An aspartate in a loop of the target, with another aspartate right beside it, faced both chains of an antibody Fv at once. The target was a glyoxalase/bleomycin resistance/dioxygenase family protein from Hamadaea, possibly just one domain of it.

Target sequence: MFRDPFPIFLTDDITVMTAFYRDLLGFGETYRFPPSHEDEPEFVVLSLGGAQFGFGRAGSVPLHGRLRSLETGNRVEVCVYTDDVDEAVAMLRDHGTPVLFEPADQPWGERAAYVADPDGNPVLIVARI

Starting antibody: VH: EVQLVESGGGLVQPGGSLRLSCAASGFTVKFYRIHWVRQSPGKGLEWVARILHQYDSTRYADSVKGRFTISADTSKNTAYLQMNSLRAEDTAIYYCSRIPQIGTRAFDYWGQGTLVTVSS VL: DIQMTQSPILLSASVGDRVTITCRASQDIGSNLAWYQQRTNGSPRLLIYSASTLHSGVPSRFSGSRSGTDFTLTISSLQPEDIADYYCQQTFIFPRTFGAGTKVEIK

Here is the predicted structure of the unmutated complex.
């Protein structure tokens, strides 16, 4: 039996990625390896509202160094719900976050925008209309 | 429009200290990754350090860890490289450069460089 | 650390020649590779990023390609202003590392 699924993003800049999701998107850090703050961590887990995702260090020899990055194009994105997409995007823009697509109403009944995290991954900011 | 201007290079004895400045215009230093890269005849281009001031995040090459400190003053839109315990192998032209926020992690703008010579 | 092995060290060619410079990464870096030009007494200038994407303002005679861990910078018709040193750089992981450079000159 399987349990506790969550995605892991590979990055060479775990500290910066953690800070974006923790400080701007409100995730809580629940795990860090190694626990020392002197070195770039190998692995971090964040959670928000019972959901988890993590960051692993790209190019790590024991595990991640055997994986290669995909070519161009995004195959995975983060999706977060908010009460007001326009306010959330304005706050993120004020903190220097690139906006990839401005807030707009979508045919499926949601208002959505995209921002970029510090690695350039799309983050979907969404609310029901 | 985007400019980076290095200053503060000079001649210094081994074991000495020097502070380099990187004055930026056309963008806000706080929100961009700012790097120092040095160039010498023996080692070519060598990455030295990076700051992303927004998140108080710094990274250093192993060859300079513990001796160099990268920092920024957002009120002056300027990054700095404090170089302590200098060695002959630190002799190089020091460039500051940035990475754009999206699209690539390559260095899209470079300053003109400032020469550091470490010699007895 | 990822080693970037660049060849040739020196390339002599005539104006109008097709020029090819190669760079090999010591491990898979995907397309995370940039090419820079540095003229005498100048700073590096970004030519190509993501292995094959031409940076804004760079002449179309420059192109880049990738085959596995081998990367190529091509100048389709060498011009006098292309006399410079050329460097590759991996943009995949820290520390960022550069090739040793290729000097291009007119014979």
């Amino acid at each position: 039996m399987f349990r506790d699924p969550f995605p892991i993003f590979l990055t060479d800049d775990i500290t910066v990625m953690t800070a974006f999701y923790r400080d701007l998107l409100g995730f809580g850090e629940t795990y860090r390896f190694p626990p020392s703050h002197e070195d770039e961590p190998e692995f971090v887990v964040l959670s928000l509202g019972g959901a988890q995702f993590g960051f692993g260090r790209a190019g790590s020899v024991p595990l991640h160094g055997r994986l290669r990055s995909l070519e161009t194009g995004n195959r995975v994105e983060v999706c977060v719900y908010t009460d007001d997409v326009d306010e959330a995007v304005a706050m993120l823009r004020d903190h220097g976050t690139p906006v990839l697509f401005e807030p707009a109403d979508q045919p499926w009944g949601e208002r959505a925008a995209y921002v970029a995290d510090p690695d350039g991954n799309p983050v979907l900011i969404v609310a029901r209309i | 429009e985007v400019q980076l201007v290095e200053s503060g290079g000079g001649l210094v004895q081994p074991g000495g200290s020097l502070r380099l400045s990187c004055a930026a215009s056309g963008f806000t230093v706080k929100f961009y990754r700012i790097h120092w890269v040095r160039q010498s005849p023996g080692k070519g281009l060598e990455w030295v350090a990076r700051i992303l001031h927004q998140y108080d995040s710094t990274r250093y090459a192993d060859s300079v860890k513990g001796r160099f400190t990268i920092s920024a003053d957002t009120s002056k839109n300027t990054a700095y490289l404090q170089m302590n315990s200098l060695r002959a192998e630190d002799t190089a032209i020091y460039y500051c450069s940035r990475i754009p926020q999206i699209g690539t992690r390559a260095f899209d703008y470079w300053g003109q460089g400032t020469l550091v010579t470490v010699s007895s | 650390d990822i080693q970037m092995t660049q060849s040739p060290i020196l390339l002599s060619a005539s104006v109008g020649d097709r020029v090819t410079i190669t760079c090999r990464a010591s491990q898979d870096i995907g397309s995370n590779l940039a090419w820079y030009q540095q003229r005498t007494n100048g700073s590096p200038r970004l030519l190509i990023y993501s292995a094959s994407t031409l940076h804004s303002g760079v002449p179309s005679r420059f192109s880049g390609s990738r085959s596995g861990t081998d990367f190529t910078l091509t100048i389709s018709s060498l011009q006098p202003e292309d006399i410079a040193d050329y460097y590759c750089q991996q943009t995949f992981i820290f520390p960022r590392t550069f090739g040793a450079g290729t000097k291009v000159e007119i014979k």

All structures and binding effects here came from calculation rather than experiment. Residues are numbered sequentially along each chain, not by an antibody scheme.

That aspartate was Asp12. With the target's Asp13, Glu40 and Asp119, it formed an acidic patch that the starting antibody met with arginines. Heavy-chain CDR-H2 lay against a target helix carrying Val16, Ala19 and Phe20, while light-chain CDR-L1 faced the target loop from Leu67 to Glu71. Each step made changes to the template, meaning the best design so far.

Step 1, heavy-chain p.Arg50Gln + p.Leu52Val, left predicted binding about the same. Glutamine replaced a salt bridge to the target's Asp13 with a hydrogen bond, and the smaller valine still rested against the target's Val16. Both contacts survived in some form, which may explain the tolerance. The starting design remained the template.

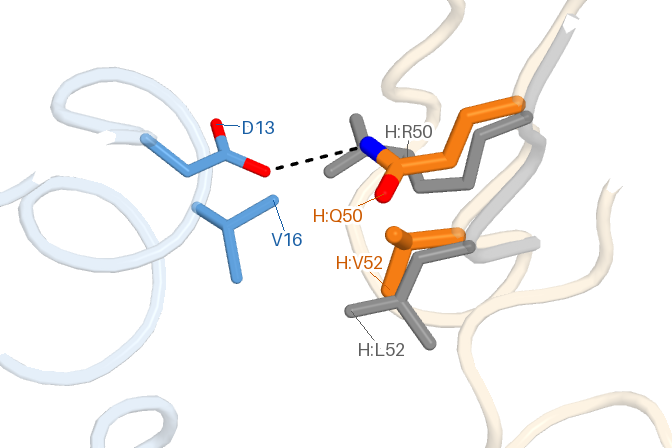
Heavy-chain p.Arg50Gln + p.Leu52Val, with old side chains in gray, new ones in orange, and target Asp13 and Val16 in blue. Only one of the repeated predictions is pictured each time, with dashes for its possible hydrogen bonds; the text counts only contacts that most of the models share.

Step 2 combined heavy-chain p.Arg105Lys with light-chain p.Asn32Arg + p.Phe92His, and the modelled interface improved. Lysine kept the salt bridges to the target's Asp12 and Asp119. Where asparagine had only grazed the target's Ser69, arginine hydrogen-bonded to it and paired with Glu71 in the same loop. Light-chain Asp28 gained a hydrogen bond to that serine's backbone, while light-chain Ser31 lost its bond to the glutamate. Histidine gave up phenylalanine's packing against the target's Ala58. No single change could be credited, and all three entered the template.

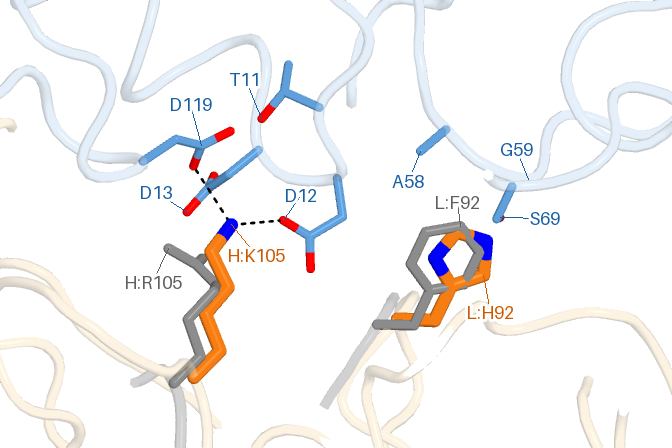
Heavy-chain p.Arg105Lys and light-chain p.Phe92His among target Asp12, Ala58, Gly59, Ser69 and Asp119.

In step 3, heavy-chain p.Phe31Asn with light-chain p.Gly30Arg + p.Arg96Asn was predicted to weaken binding greatly. The phenylalanine ring had covered the target's His95 and Gly96, which the small, polar asparagine hardly reached. Light-chain position 96 also lost its salt bridge to the target's Asp12. Fresh packing, including the new arginine against the target's Ser69, apparently could not compensate, and the changes were dropped.

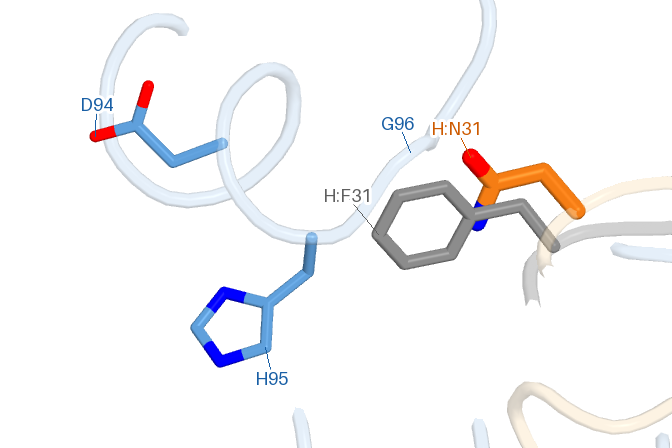
Heavy-chain p.Phe31Asn beside target Asp94, His95 and Gly96.

Step 4 paired heavy-chain p.Leu52Ile with light-chain p.Gly30Lys, giving what was expected to be a weaker binder. Isoleucine, which branches closer to the backbone than leucine, lost most of the contact with the target's Val16. Lysine lay along the target's Ser69 and Glu71 and hydrogen-bonded to its Leu67 backbone, but light-chain Asp28 lost its own hydrogen bond to that loop. The template stood.

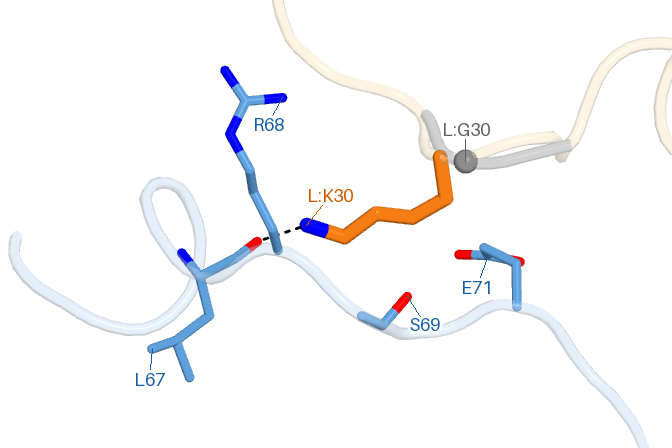
Light-chain p.Gly30Lys with target Leu67, Arg68, Ser69 and Glu71.

With heavy-chain p.Ile99Val and light-chain p.Arg32Asn in step 5, the modelled interface held roughly level. Neither residue at heavy-chain position 99 made a lasting contact. Restoring asparagine removed the arginine's links to the target's Ser69 and Glu71, suggesting that these mattered little. Polar contacts often add little when water can satisfy the same groups. Neither change was kept.

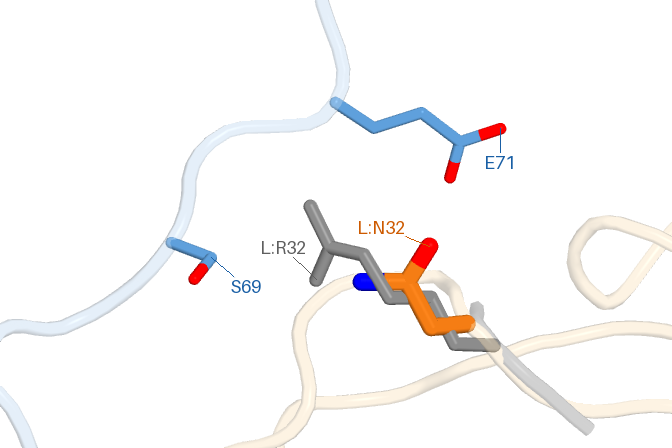
Light-chain p.Arg32Asn near target Ser69 and Glu71.

Step 6 brought heavy-chain p.Ser57Phe and light-chain p.Arg32Gln + p.Arg96Thr, and the modelled interface deteriorated sharply. The antibody could no longer be placed reliably, so only the old contacts offered clues. The serine had sat at the edge of the target's Asp13, Thr15 and Val16, where a ring may not have fitted, and the arginines had paired with the target's Glu71 and Asp12. The set was discarded.

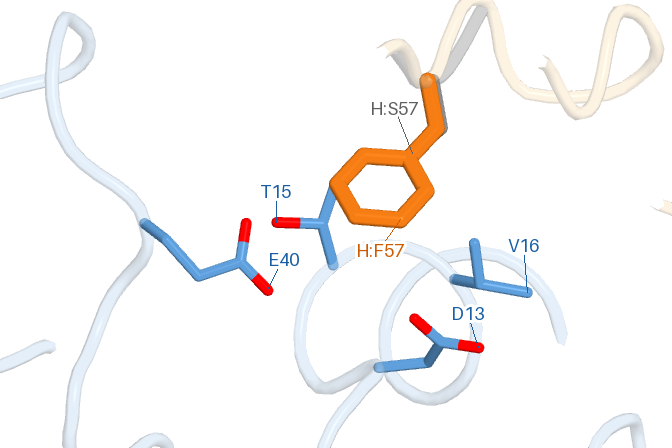
Heavy-chain p.Ser57Phe with target Asp13, Thr15, Val16 and Glu40.

Heavy-chain p.Leu52Phe and light-chain p.His92Phe, in step 7, were together predicted to strengthen binding. The heavy-chain ring took over leucine's contact with the target's Val16. The restored light-chain ring settled on the target's Ala58 and Gly59, which histidine had only skimmed. Such small residues leave the backbone accessible, plausibly suiting a flat, nonpolar ring. Heavy-chain Tyr55 also reached the target's Pro118, and light-chain Arg66 paired with the target's Glu71. Both changes joined the template.

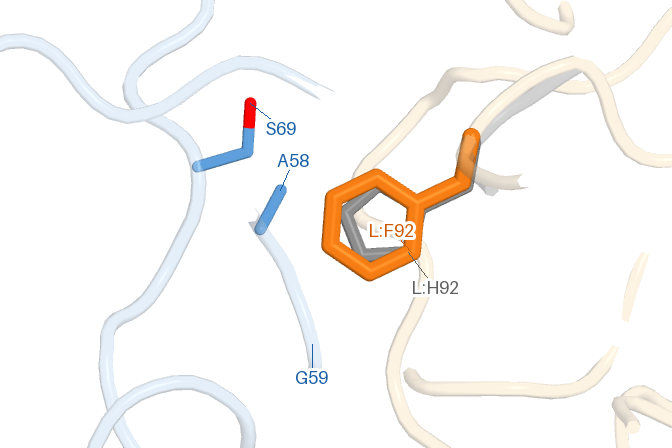
Light-chain p.His92Phe beside target Ala58, Gly59 and Ser69.

Step 8, heavy-chain p.Ser57Trp + p.Lys105Tyr, produced a design expected to be a much weaker binder. No trustworthy arrangement of the complex emerged. Tyrosine lacked the charge that lysine had offered the target's Asp12 and Asp119, and tryptophan may have crowded the target's surface around Val16. Either could have been responsible, and neither went forward.

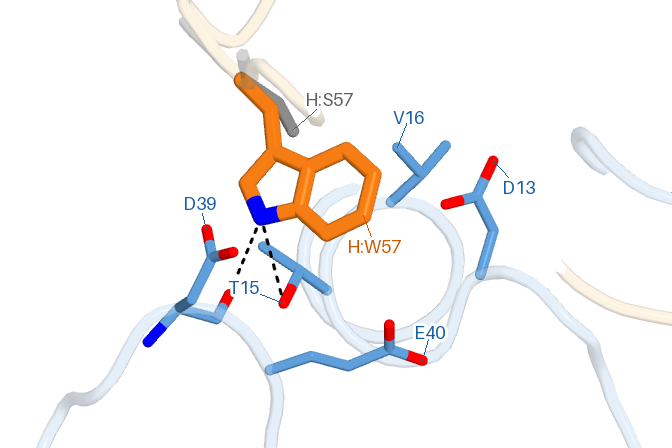
Heavy-chain p.Ser57Trp with target Asp13, Thr15, Val16, Asp39 and Glu40.

In step 9, heavy-chain p.Ile102Leu with light-chain p.Arg96Asn made little difference to predicted binding. Leucine kept the contact with the target's Pro98 and extended to its Leu100. Asparagine gave up the salt bridge to the target's Asp12, and heavy-chain Arg33 and Arg59 lost theirs to the target's Asp119 and Glu40. Extra packing may have offset these losses, or the light-chain arginine may have been dispensable, which would point to the other changes in step 3. The template was unchanged.

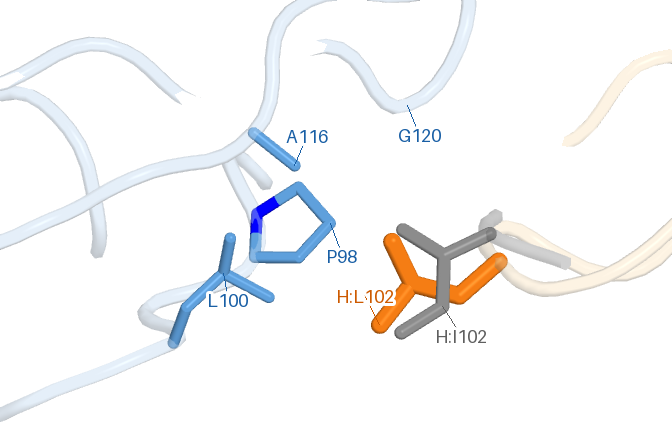
Heavy-chain p.Ile102Leu among target Pro98, Leu100, Ala116 and Gly120.

After heavy-chain p.Arg50Asp + p.Gln54Leu in step 10, the modelled interface deteriorated. Aspartate lost the contact with the target's Asp13. Unlike the glutamine of step 1, it brought a negative charge toward an acidic patch. Leucine's side chain could not reproduce glutamine's hydrogen bond to the backbone of the target's His95, and heavy-chain Arg33 lost its bonds to the target's Pro118 and Asp119. Both changes were set aside.

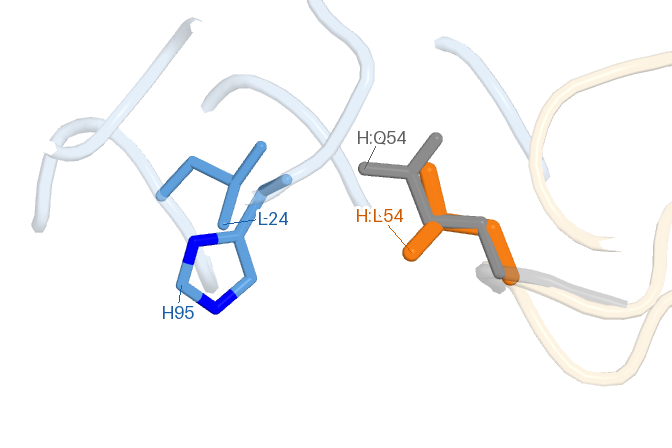
Heavy-chain p.Gln54Leu near target Leu24 and His95.

Step 11 joined heavy-chain p.Tyr55Thr + p.Arg59Leu to light-chain p.Gly30Gln and was predicted to weaken binding severely. Tyrosine had spanned the target's Val16, Ala19, Phe20 and Pro118, whereas threonine reached only the alanine. Leucine forfeited arginine's salt bridges to the target's Asp13 and Glu40 and its hydrogen bond to the target's Asp12 backbone. Glutamine did lean on the target's Ser69, but that seemed a poor exchange for losses on both the nonpolar and acidic patches. The template stayed.

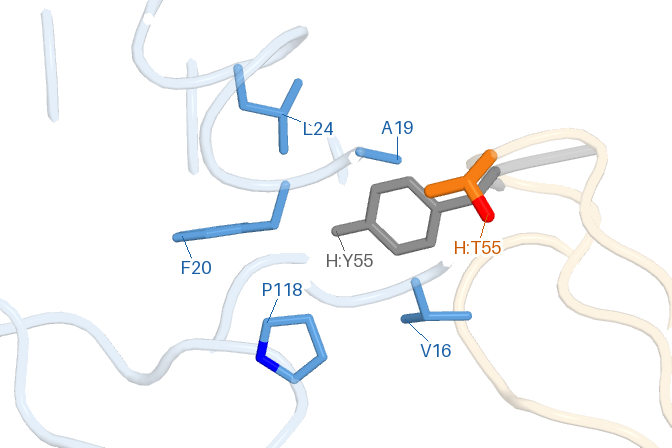
Heavy-chain p.Tyr55Thr with target Val16, Ala19, Phe20, Leu24 and Pro118.

The design from step 12, with heavy-chain p.Tyr55Asp and light-chain p.Ile93Met, was expected to be a far weaker binder. Its position on the target was too uncertain to read new contacts. Burying a carboxylate against the nonpolar patch once covered by tyrosine would probably be costly, although methionine may also have disturbed isoleucine's fit against the target's Asp12 and Ala58. Neither was retained.

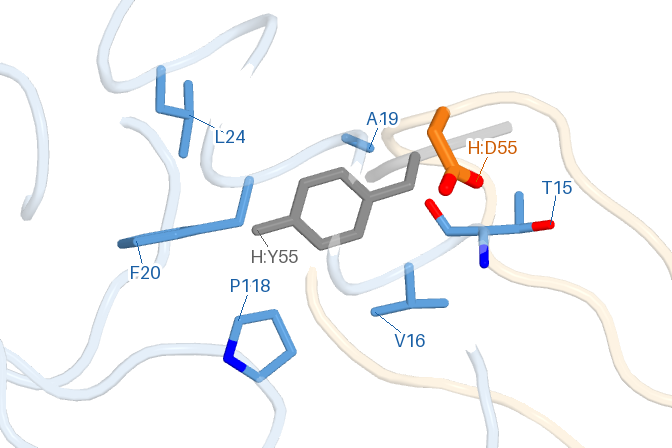
Heavy-chain p.Tyr55Asp with target Val16, Ala19, Phe20, Leu24 and Pro118.

Step 13, heavy-chain p.Lys105Trp with light-chain p.Arg32Thr, was predicted to weaken binding. Tryptophan rested against the target's Asp119 but lost lysine's salt bridges to that residue and to Asp12. Threonine made no lasting contact, though the arginine had only brushed the target's Ser69 in this template. Together with step 5, that made the missing lysine the likelier cause. The pair was dropped.

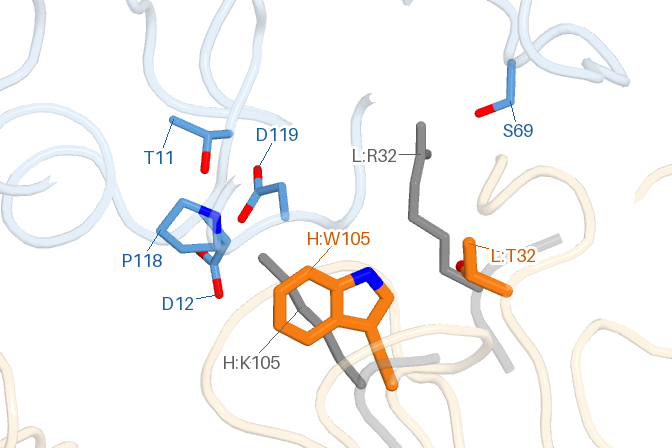
Heavy-chain p.Lys105Trp and light-chain p.Arg32Thr with target Asp12, Ser69, Pro118 and Asp119.

With heavy-chain p.Ser57Gly + p.Ile99Thr in step 14, the modelled interface improved. Direct contacts did not explain it: glycine only grazed the target's Val16, and threonine, like isoleucine, had no steady partner on the target. Elsewhere, heavy-chain Gln54 and Tyr55 gained packing against the target's His95 and Leu24, respectively, and light-chain Arg32 regained its hydrogen bond to the target's Ser69. The changes may have let the binding loops settle differently. Both were carried into the template.

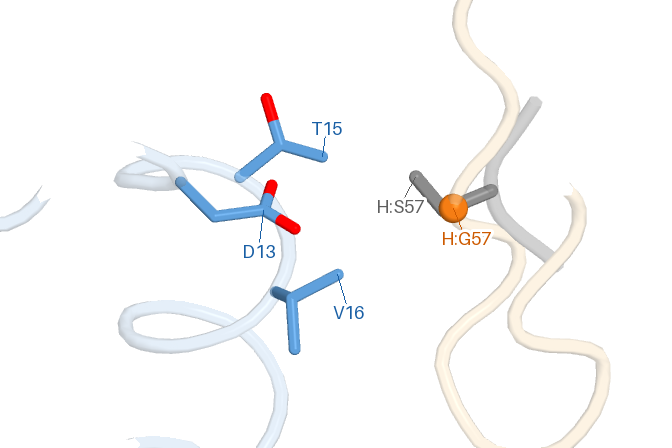
Heavy-chain p.Ser57Gly beside target Asp13, Thr15 and Val16.

Step 15 introduced light-chain p.Gly30Phe + p.Ser31Thr, and the modelled interface deteriorated. Threonine made firmer contact than serine with the target's Glu71, but phenylalanine engaged that loop no better than glycine had. Light-chain Asp28 and Arg32 both lost their hydrogen bonds to the target's Ser69, perhaps because the added bulk shifted CDR-L1. The changes were not adopted.

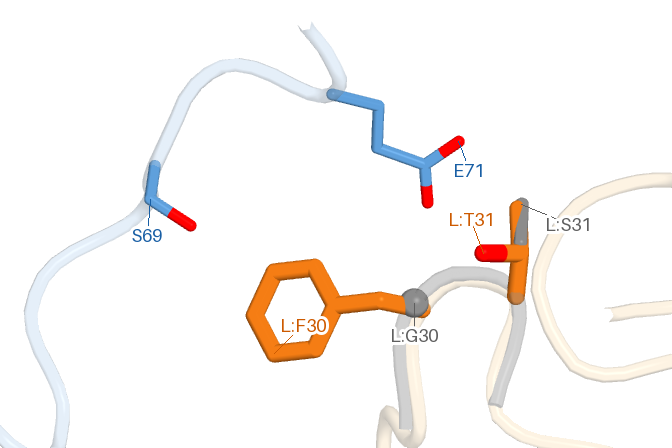
Light-chain p.Gly30Phe + p.Ser31Thr near target Ser69 and Glu71.

The best design overall was the template from step 14, which had a confidently modelled interface and was expected to be a much stronger binder than the start. It carried heavy-chain p.Leu52Phe + p.Ser57Gly + p.Ile99Thr + p.Arg105Lys and light-chain p.Asn32Arg.

Final antibody: VH: EVQLVESGGGLVQPGGSLRLSCAASGFTVKFYRIHWVRQSPGKGLEWVARIFHQYDGTRYADSVKGRFTISADTSKNTAYLQMNSLRAEDTAIYYCSRTPQIGTKAFDYWGQGTLVTVSS VL: DIQMTQSPILLSASVGDRVTITCRASQDIGSRLAWYQQRTNGSPRLLIYSASTLHSGVPSRFSGSRSGTDFTLTISSLQPEDIADYYCQQTFIFPRTFGAGTKVEIK

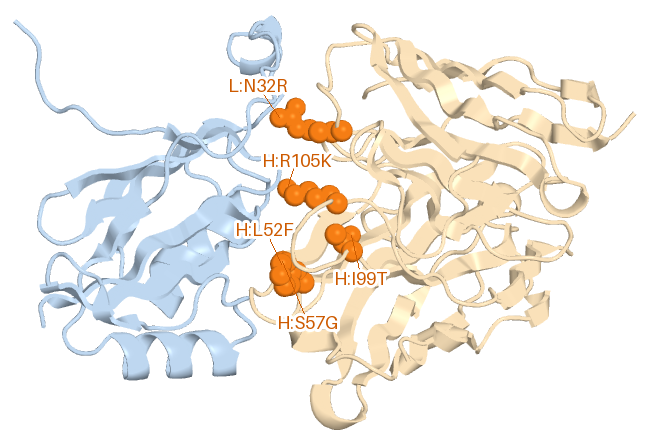
The final complex, with the target in pale blue, the antibody in pale orange and side chains that differ from the start as orange spheres.

Against the target's acidic patch, the predictions favored positive charge: lysine or arginine at heavy-chain position 105, arginine at heavy-chain 59, and arginine or a hydrogen-bonding glutamine at heavy-chain 50. Not every salt bridge was essential, since light-chain Arg32 and Arg96 were each replaced in a design that held level.

Over the target's nonpolar surfaces, they favored aromatic rings: heavy-chain Tyr55 and Phe52 on the target helix around Val16, heavy-chain Phe31 on the target's His95 and Gly96, and light-chain Phe92 on its Ala58 and Gly59. Either isoleucine or leucine at heavy-chain 102 covered the target's Pro98. The best design also had glycine at heavy-chain 57 and light-chain 30, and threonine at heavy-chain 99.

Because changes always came in groups, these preferences remained inferences. The predictions argued against bulky side chains at those glycine positions, acidic ones at heavy-chain 50 or 55, a ring in place of the charge at heavy-chain 105, and small polar replacements for the rings at heavy-chain 31 and 55.